The target was a thioredoxin family protein from Aquibacillus.

Target sequence: MREINVTQFEQVANQSLVFIFVHTPFCGTCKLARKMLETLEEVNDNYHFLTLNGAIAPTLLQQLKIKSVPCLLIIANGQVEQKIYSFESVTNIYHHLQSFTR

Starting binder sequence: DNSEDKKIKIILKYFKKMDKAYEEYLEKKEKNGPDDDDDELFRDFEKTIDELLEELVRKLKAL

A model of the two together, with the target as the first chain:
């Protein structure tokens, strides 16, 4: 997965569909969530996750009203369509993403 | 598109196995206590996921 900064976030957020994983260093639950997203990238070429370090982007996280990390942002045409905070099942994440890849 | 349906069925079979591995890791982590060094548990968990993923990728390529 490729990490981006705030400037790059502003550039990619206007695309037709983008997935952004928001994390912080030393976050145990972020380790599990990252493993799920890496698994999804390996099985489907349409899944490309960008990563954003929330510790260096507090103003952006506040503007996006991100409540906690880990968080997967699903952004379509400049609009945040979904924020996913629950990373308990790779099966559940897969089902969520299938609705956006069509 | 029958080939896509076959891929989805195989993916879901393996993802359900991975979900069980996630649950088992979390249960073992709770038994060890909150401040125990869980690095070995996490590495064992990662190995389990990586083995399942390698097998899944092989099966998808065989379709």
């Amino acid at each position: 997965m490729r990490e981006i900064n705030v400037t790059q976030f502003e550039q990619v957020a206007n695309q037709s569909l983008v997935f952004i994983f928001v994390h912080t260093p030393f976050c145990g639950t972020c380790k599990l969530a990252r493993k799920m997203l890496e698994t999804l990238e390996e099985v489907n070429d349409n899944y490309h996750f960008l990563t954003l370090n929330g510790a260096i982007a507090p103003t952006l996280l506040q503007q996006l009203k991100i409540k906690s990390v880990p968080c997967l942002l699903i952004i379509a045409n400049g609009q945040v369509e979904q924020k996913i905070y629950s990373f308990e099942s790779v099966t559940n994440i897969y089902h969520h993403l299938q609705s956006f890849t069509r | 598109d029958n080939s896509e349906d076959k891929k989805i069925k195989i993916i879901l079979k393996y993802f359900k196995k991975m979900d069980k591995a996630y649950e088992e890791y979390l249960e073992k982590k709770e038994k060890n206590g909150p401040d125990d060094d869980d690095d070995e548990l996490f590495r064992d968990f990662e190995k389990t996921i990586d083995e399942l993923l390698e097998e899944l990728v092989r099966k998808l390529k065989a379709l």

All structures described here were computed rather than measured, so every effect on binding is a prediction drawn from them.

## Step 1: I11V+I49Q

I11V+I49Q was predicted to impair binding severely. In the starting design, I11 on the binder's first helix had rested against target Y94, and I49 on its second helix against target K35. Valine shortened one hydrophobic side chain and glutamine made the other polar, so either could have loosened the fit. The variant could not be placed reliably on the target, and the starting sequence remained the working design.

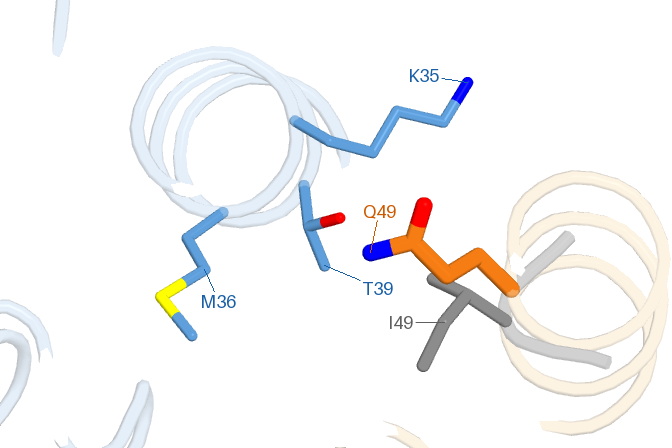
The I49Q swap beside target K35, M36 and T39, with the old side chain in gray, the new one in orange and target residues in blue. The close-ups each come from a single predicted structure, whose polar contacts are dashed; only those that persist from model to model count as bonds in the text.

## Step 2: Y22W+F42E

Predicted affinity was lower with Y22W+F42E. Binder Y22 had lain against target L32 and M36 and hydrogen-bonded to the M36 backbone. Tryptophan kept M36 and reached target V90, but gave up L32 and the hydrogen bond. On the second helix, the new glutamate traded the packing of F42 against target K31 and L32 for a salt bridge to K31, which binder E46 also gained. These exposed charge pairs apparently did not repay the lost cover over L32, and the swaps were dropped.

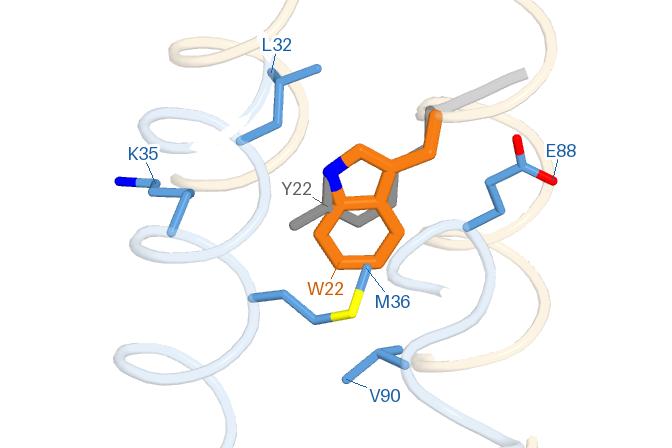
Y22W among target L32, K35, M36, E88 and V90.

## Step 3: L12N+D19E

L12N+D19E was predicted to be strongly deleterious and was discarded. Binder L12 had offered a nonpolar surface to target Y94 and H95, while D19 had hydrogen-bonded to target S89, T91 and the backbone of V90. Such a cluster of bonds depends on precise geometry, which glutamate's extra methylene could have upset, though the polar asparagine might also have contributed. No dependable bound structure emerged to settle the question.

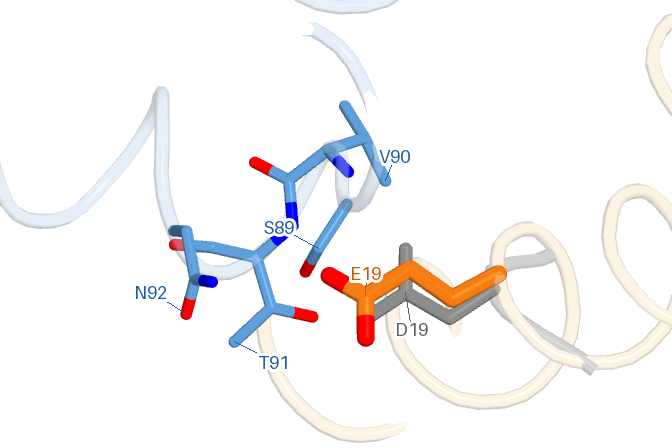
D19E, laid onto the earlier design's pose, with target S89, V90, T91 and N92.

## Step 4: I11M+I49L

With I11M+I49L, predicted affinity fell. Binder M11 still met target Y94 and L49 still met target K35, although binder F15 lost contact with target T39. The contacts explained little, but both replacements were hydrophobic, which suggested that shape mattered at one or both positions. The working design kept its isoleucines.

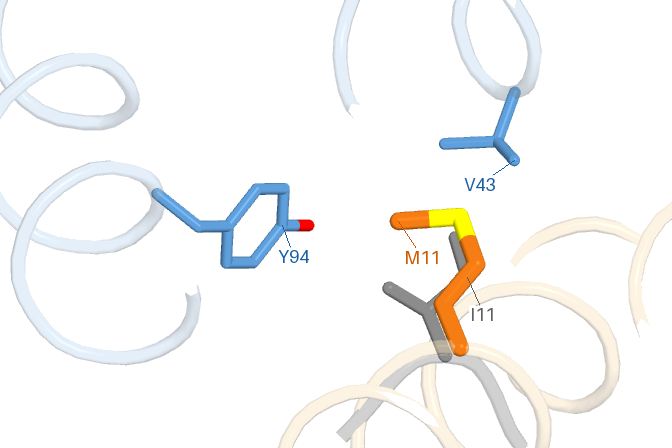
I11M next to target V43 and Y94.

## Step 5: D19E+F42Y

D19E+F42Y was predicted to impair binding greatly and was not retained. Tyrosine added a hydroxyl to the ring that had covered target K31 and L32, and glutamate again lengthened the side chain facing target S89, V90 and T91. As in step 3, the binder found no trustworthy position. D19E was common to both variants and thus the likelier cause, although it was never tested alone.

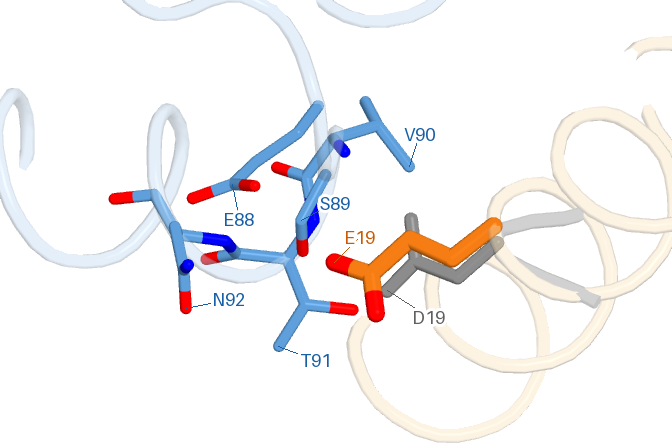
D19E, superposed on the earlier design's pose, near target E88, S89, V90, T91 and N92.

## Step 6: L12Y+D19F+L26F

Predicted affinity was far lower for L12Y+D19F+L26F, which was set aside. Aromatic rings replaced the leucine against target Y94 and H95, the leucine grazing target L32, and the hydrogen-bonding aspartate. Phenylalanine could not reproduce the polar bonds of D19, and the added bulk may have crowded the interface. Although the bound arrangement was too uncertain to inspect, the result again pointed to a need for aspartate at binder position 19.

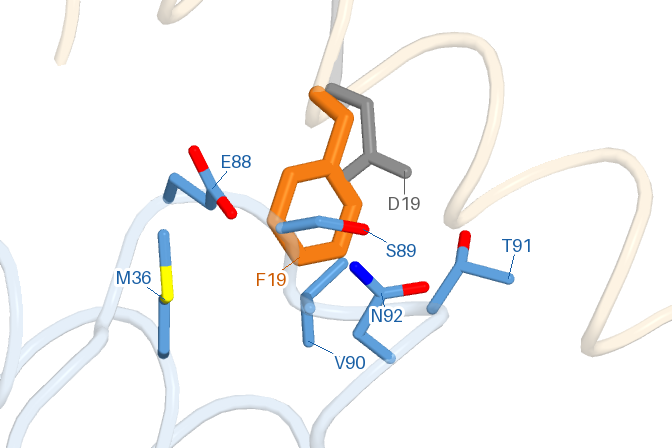
D19F, overlaid on the earlier design's pose, with target M36, E88, S89, V90, T91 and N92.

## Step 7: L26Q+E46V+L53M

The combination L26Q+E46V+L53M was predicted to impair binding. Binder Q26 only brushed target L32, as leucine had, and the short V46 lost most of the contact that glutamate had made with target K35. M53 kept target T39 and E42 and extended to V43, while binder L56 lost its own contact with V43. The methionine may therefore have displaced a neighbor without adding useful packing. None of these swaps was kept.

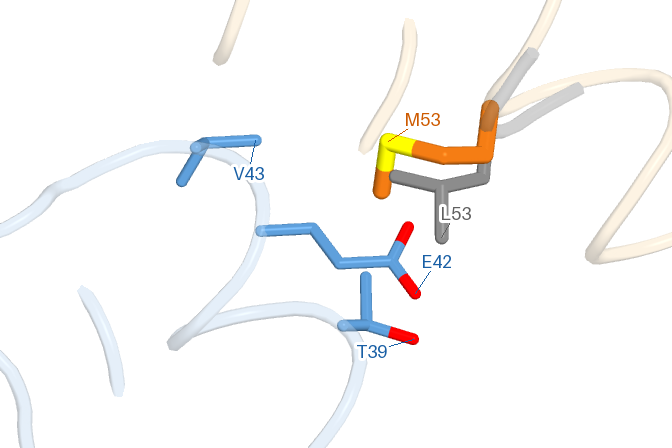
L53M facing target T39, E42 and V43.

## Step 8: E27R+F45L

E27R+F45L was predicted to improve binding and became the working design. Binder position 27, on the first helix, made no lasting contact with the target as either glutamate or arginine. On the second helix, F45 had packed against target L32, whereas leucine hardly reached it. These contacts did not account for the gain. A less acidic binder surface or an easier fit between its helices was conceivable, but neither swap was isolated.

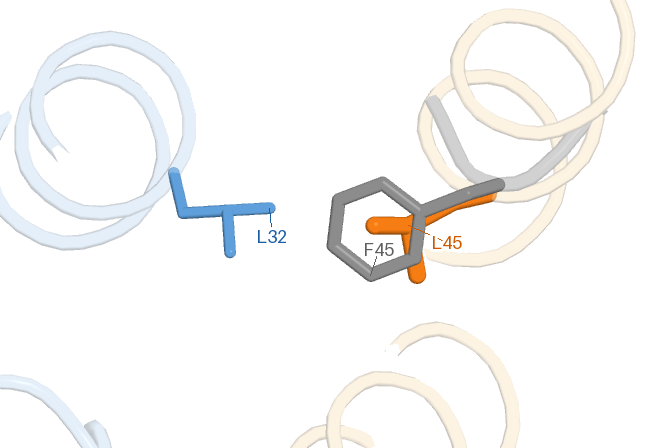
F45L beside target L32.

## Step 9: D1N+Y22I+V57R

Predicted affinity was higher with D1N+Y22I+V57R, and all three swaps were carried forward. Binder residue 1 stayed clear of the target. Unlike the tryptophan of step 2, I22 preserved packing on both target L32 and M36, and it added target E88, suggesting that the site could be filled without tyrosine's hydroxyl. Where binder V57 had only skimmed target E42, arginine was long enough to form a salt bridge with it and a hydrogen bond to its backbone. Target T39 also gained contact with binder I49 and lost it with F15. Either interface swap, or both, could have supplied the benefit.

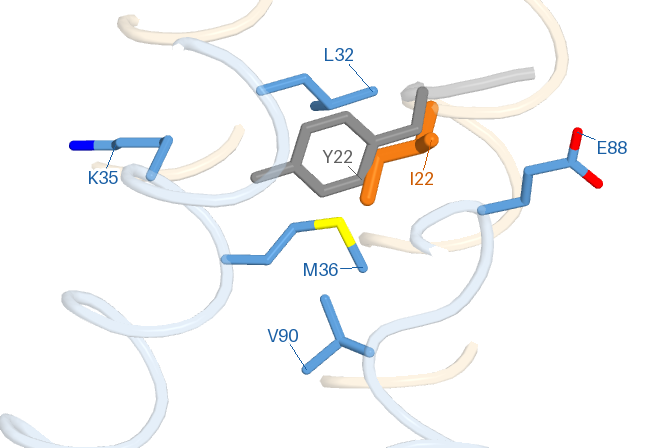
Y22I among target L32, K35, M36, E88 and V90.

## Step 10: S3L+R43E

S3L+R43E was predicted to be neutral and was not adopted. Neither binder position engaged the target before or after, which probably explained why a new hydrophobic group and a charge reversal were tolerated. Elsewhere, binder D19 lost its bond to the backbone of target T91, and binder I49 slipped off target T39, without evident cost.

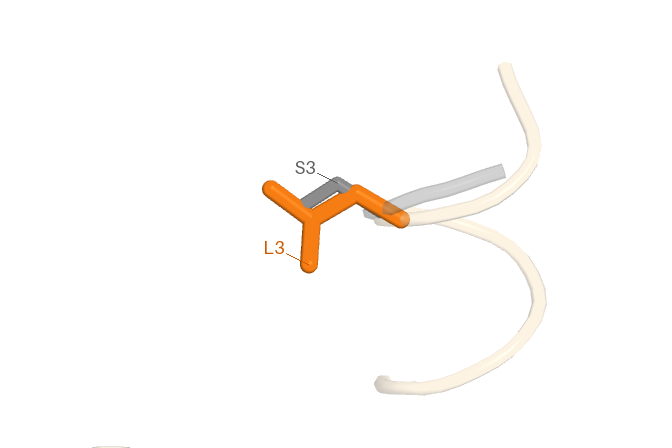
S3L, with no target residue close enough to be drawn.

## Step 11: K16G+L53V

K16G+L53V left predicted affinity about the same. Binder position 16 had only marginal contact with target T91, with or without a side chain. The shorter V53 drew back from target T39 and E42, leaving light contact with them and with V43. Target E42 also lost its salt bridge to binder R57 and lay near the like charge of binder D50. This end of the interface thus seemed forgiving, but the working design was unchanged.

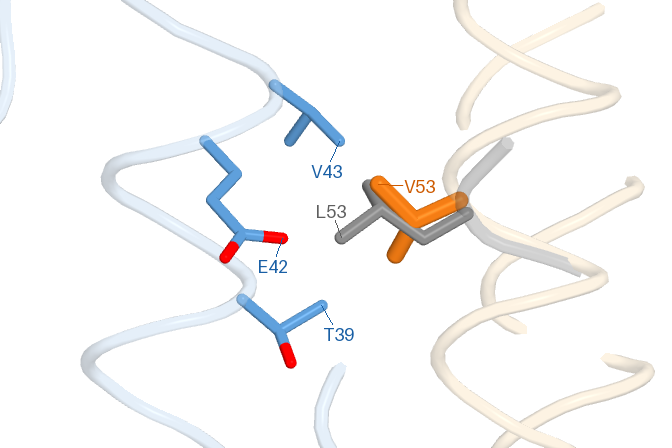
L53V opposite target T39, E42 and V43.

## Step 12: K6A+I8E+M18I

No appreciable change in binding was predicted for K6A+I8E+M18I, so it was not kept. Binder position 6 remained outside the interface. I8 had scarcely reached target Y94 and Q98, whereas glutamate hydrogen-bonded to both and packed against Y94. Isoleucine at binder position 18 met target V90, where methionine had met target T39. Meanwhile, binder D19 lost its bond to the target T91 backbone, and binder D38 its salt bridge to target K31, so gains and losses may have cancelled.

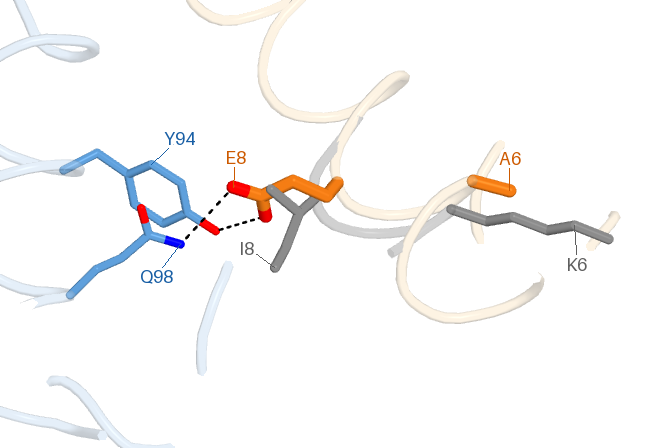
I8E and K6A, shown with target Y94 and Q98.

## Step 13: L26E+L56A

The pair L26E+L56A was predicted to be neutral. In the working design, binder L26 packed against target L32 and E88, but glutamate retained only a faint contact with L32. Alanine was too short to replace binder L56 against target V43. Binder I22, D38 and I49 also lost contact with target E88, K31 and T39, respectively. Both leucines appeared dispensable, although they stayed in the working design.

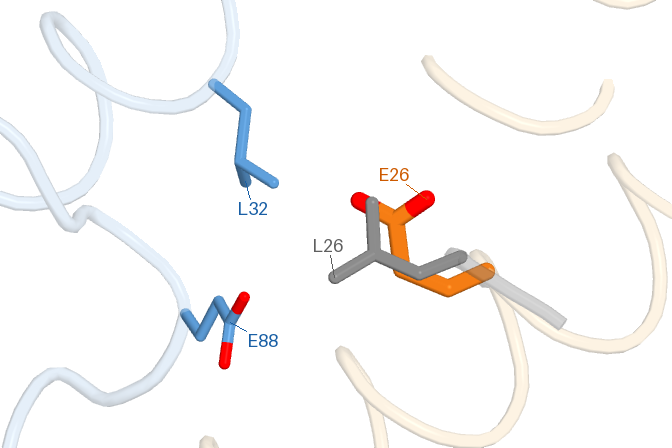
L26E near target L32 and E88.

## Step 14: I8E+M18I+E40R

Predicted affinity was essentially unchanged by I8E+M18I+E40R, which was passed over. Binder E8 again bonded to target Y94 and Q98, this time adding a salt bridge to target R102. Binder I18 again met target V90 in place of T39, and position 40 stayed off the interface. Binder I49 left target T39, and R57 lost its bond to the backbone of target E42. The new polar contacts may have been worth little because water competes well for exposed groups.

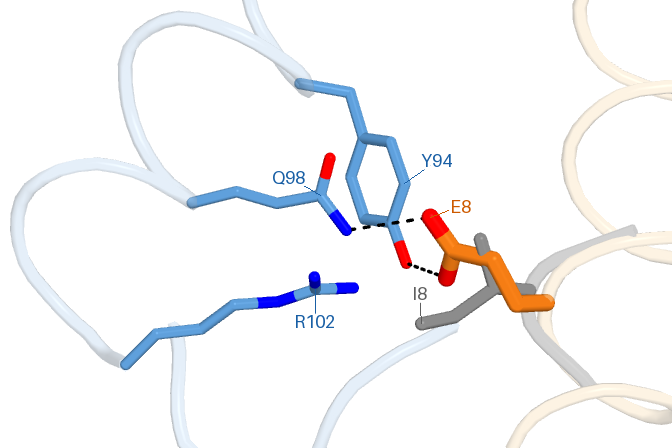
I8E with target Y94, Q98 and R102.

## Step 15: F15I+F42L+L53H

F15I+F42L+L53H was predicted to be deleterious and was rejected. The ring of binder F15 had spanned target L40, V43, V90, T91 and Y94, of which isoleucine reached only V90 and T91. Binder L42 lost the firm packing of phenylalanine on target K31 and L32, merely brushing G28, T29 and L32. Binder H53 kept target T39, met E38 and hydrogen-bonded to E42.

The binder also shifted. Its L45 and E46 gained target L32 and K31, respectively, while its I11, L12 and I22 parted from target Y94, H95 and L32. Removing the large F15 anchor was a plausible cause, although the other swaps could have contributed.

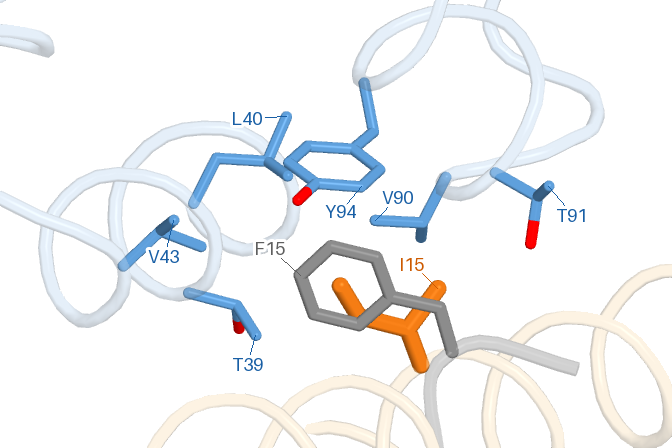
F15I amid target T39, L40, V43, V90, T91 and Y94.

## Step 16: D38K+L53V+E54R

D38K+L53V+E54R had no clear effect on predicted affinity and was not taken up. Lysine abolished the salt bridge from binder D38 to target K31, and binder position 54 had no stable target partner either way. As in step 11, V53 loosened contact with target T39 and E42, binder D50 lay close to E42, and the R57 salt bridge disappeared. Neither lost charge pair therefore seemed essential.

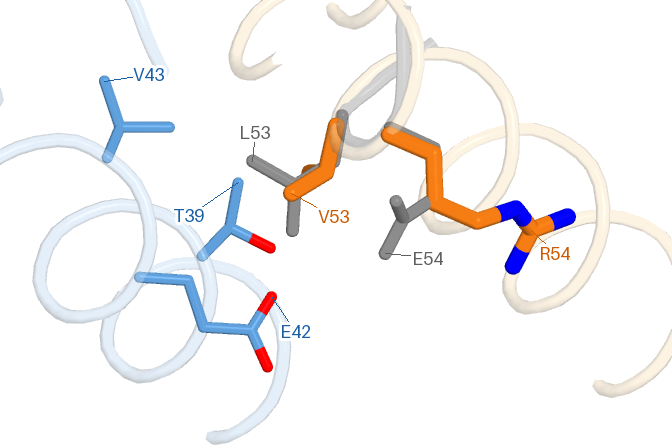
L53V and E54R, shown with target T39, E42 and V43.

## Step 17: I8E+M18I

On its own, I8E+M18I was predicted to be neutral. Binder E8 once more bonded to target Y94 and Q98, and I18 met target V90, while binder D38, I49 and L53 lost target K31, T39 and E42, respectively. The result suggested that K6A and E40R had not masked a benefit in steps 12 and 14. The working design stood.

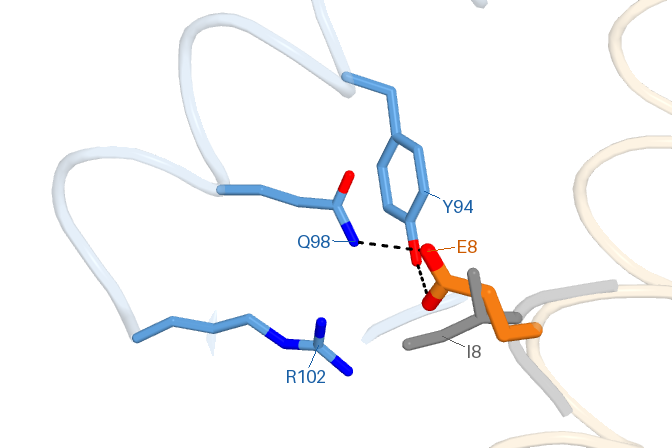
I8E alongside target Y94, Q98 and R102.

## Step 18: D38K+F42W

Binding was predicted to be little altered by D38K+F42W, which was not carried forward. Tryptophan preserved the packing of binder F42 on target K31 and L32 and extended it to K35. However, binder Y25 left target L32, E46 left target K35, and the salt bridges from binder positions 38 and 39 to target K31 were lost. The larger ring seemed to fit, but perhaps only took over surface that its neighbors had covered.

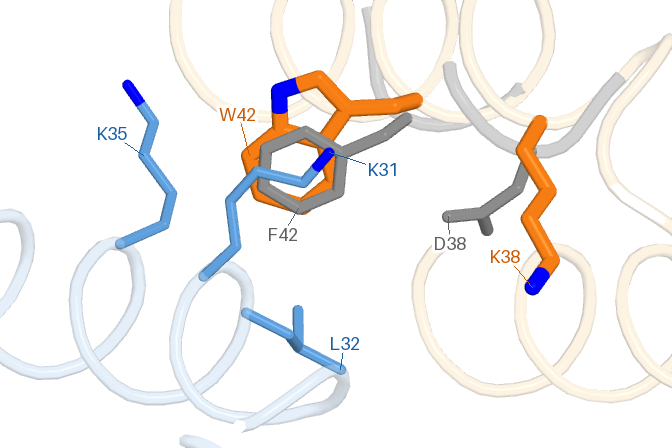
F42W and D38K, shown with target K31, L32 and K35.

## Step 19: I8E+L26E

Predicted affinity stayed roughly level with I8E+L26E, and the swaps were not kept. Binder E8 hydrogen-bonded to target Y94 and Q98, while E26 gave up target E88 and only grazed L32. The indirect losses at binder I22, D38 and I49 matched those in step 13. Both positions appeared to tolerate a charge without profiting from it.

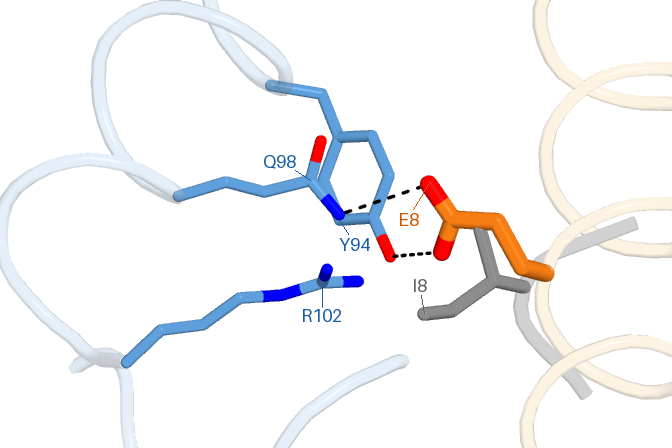
I8E near target Y94, Q98 and R102.

## The final design and the target's preferences

The best design was that of step 9, which carried D1N+Y22I+E27R+F45L+V57R. Its predicted affinity was far higher than that of the starting design, and its interface was modeled with confidence.

Final binder sequence: NNSEDKKIKIILKYFKKMDKAIEEYLRKKEKNGPDDDDDELFRDLEKTIDELLEELRRKLKAL

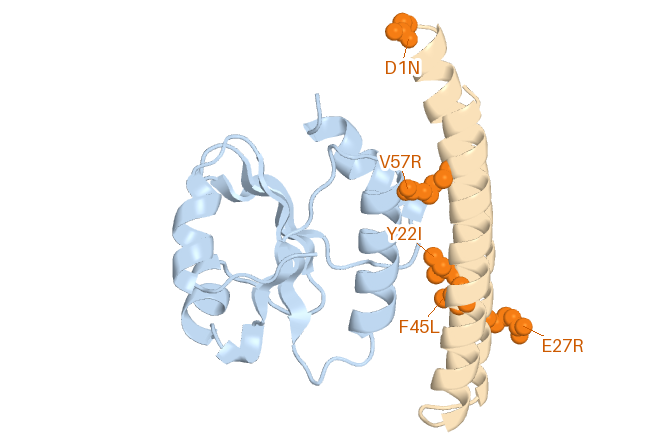
The whole final complex, with the target in pale blue, the binder in pale orange and side chains that differ from the start as orange spheres.

The predictions favored a hydrophobic core held beside a precise polar anchor. On the binder's first helix, this meant a large aromatic residue at position 15 against target L40, V43, V90, T91 and Y94, supported by I11 and L12 around target Y94 and H95. It also meant a short aspartate at position 19, bonded to the target's S89 to T91 segment. Target L32 and M36 were well served by isoleucine at binder position 22, and target K31 and L32 by phenylalanine or tryptophan at position 42. Along the second helix, the favored design set I49 and D50 against target K35 and R57 against target E42, although the R57 salt bridge appeared dispensable.

Binder positions 8, 18, 26, 38 and 56 tolerated the changes tried, as did position 53 with valine, and extra polar bonds at the rim brought no predicted gain. Since swaps always came in combinations, the cautions remained inferences. The predictions argued most strongly against replacing binder D19, and also against shrinking F15, disturbing I11 and I49 together, or trading hydrophobic cover of target L32 for exposed salt bridges.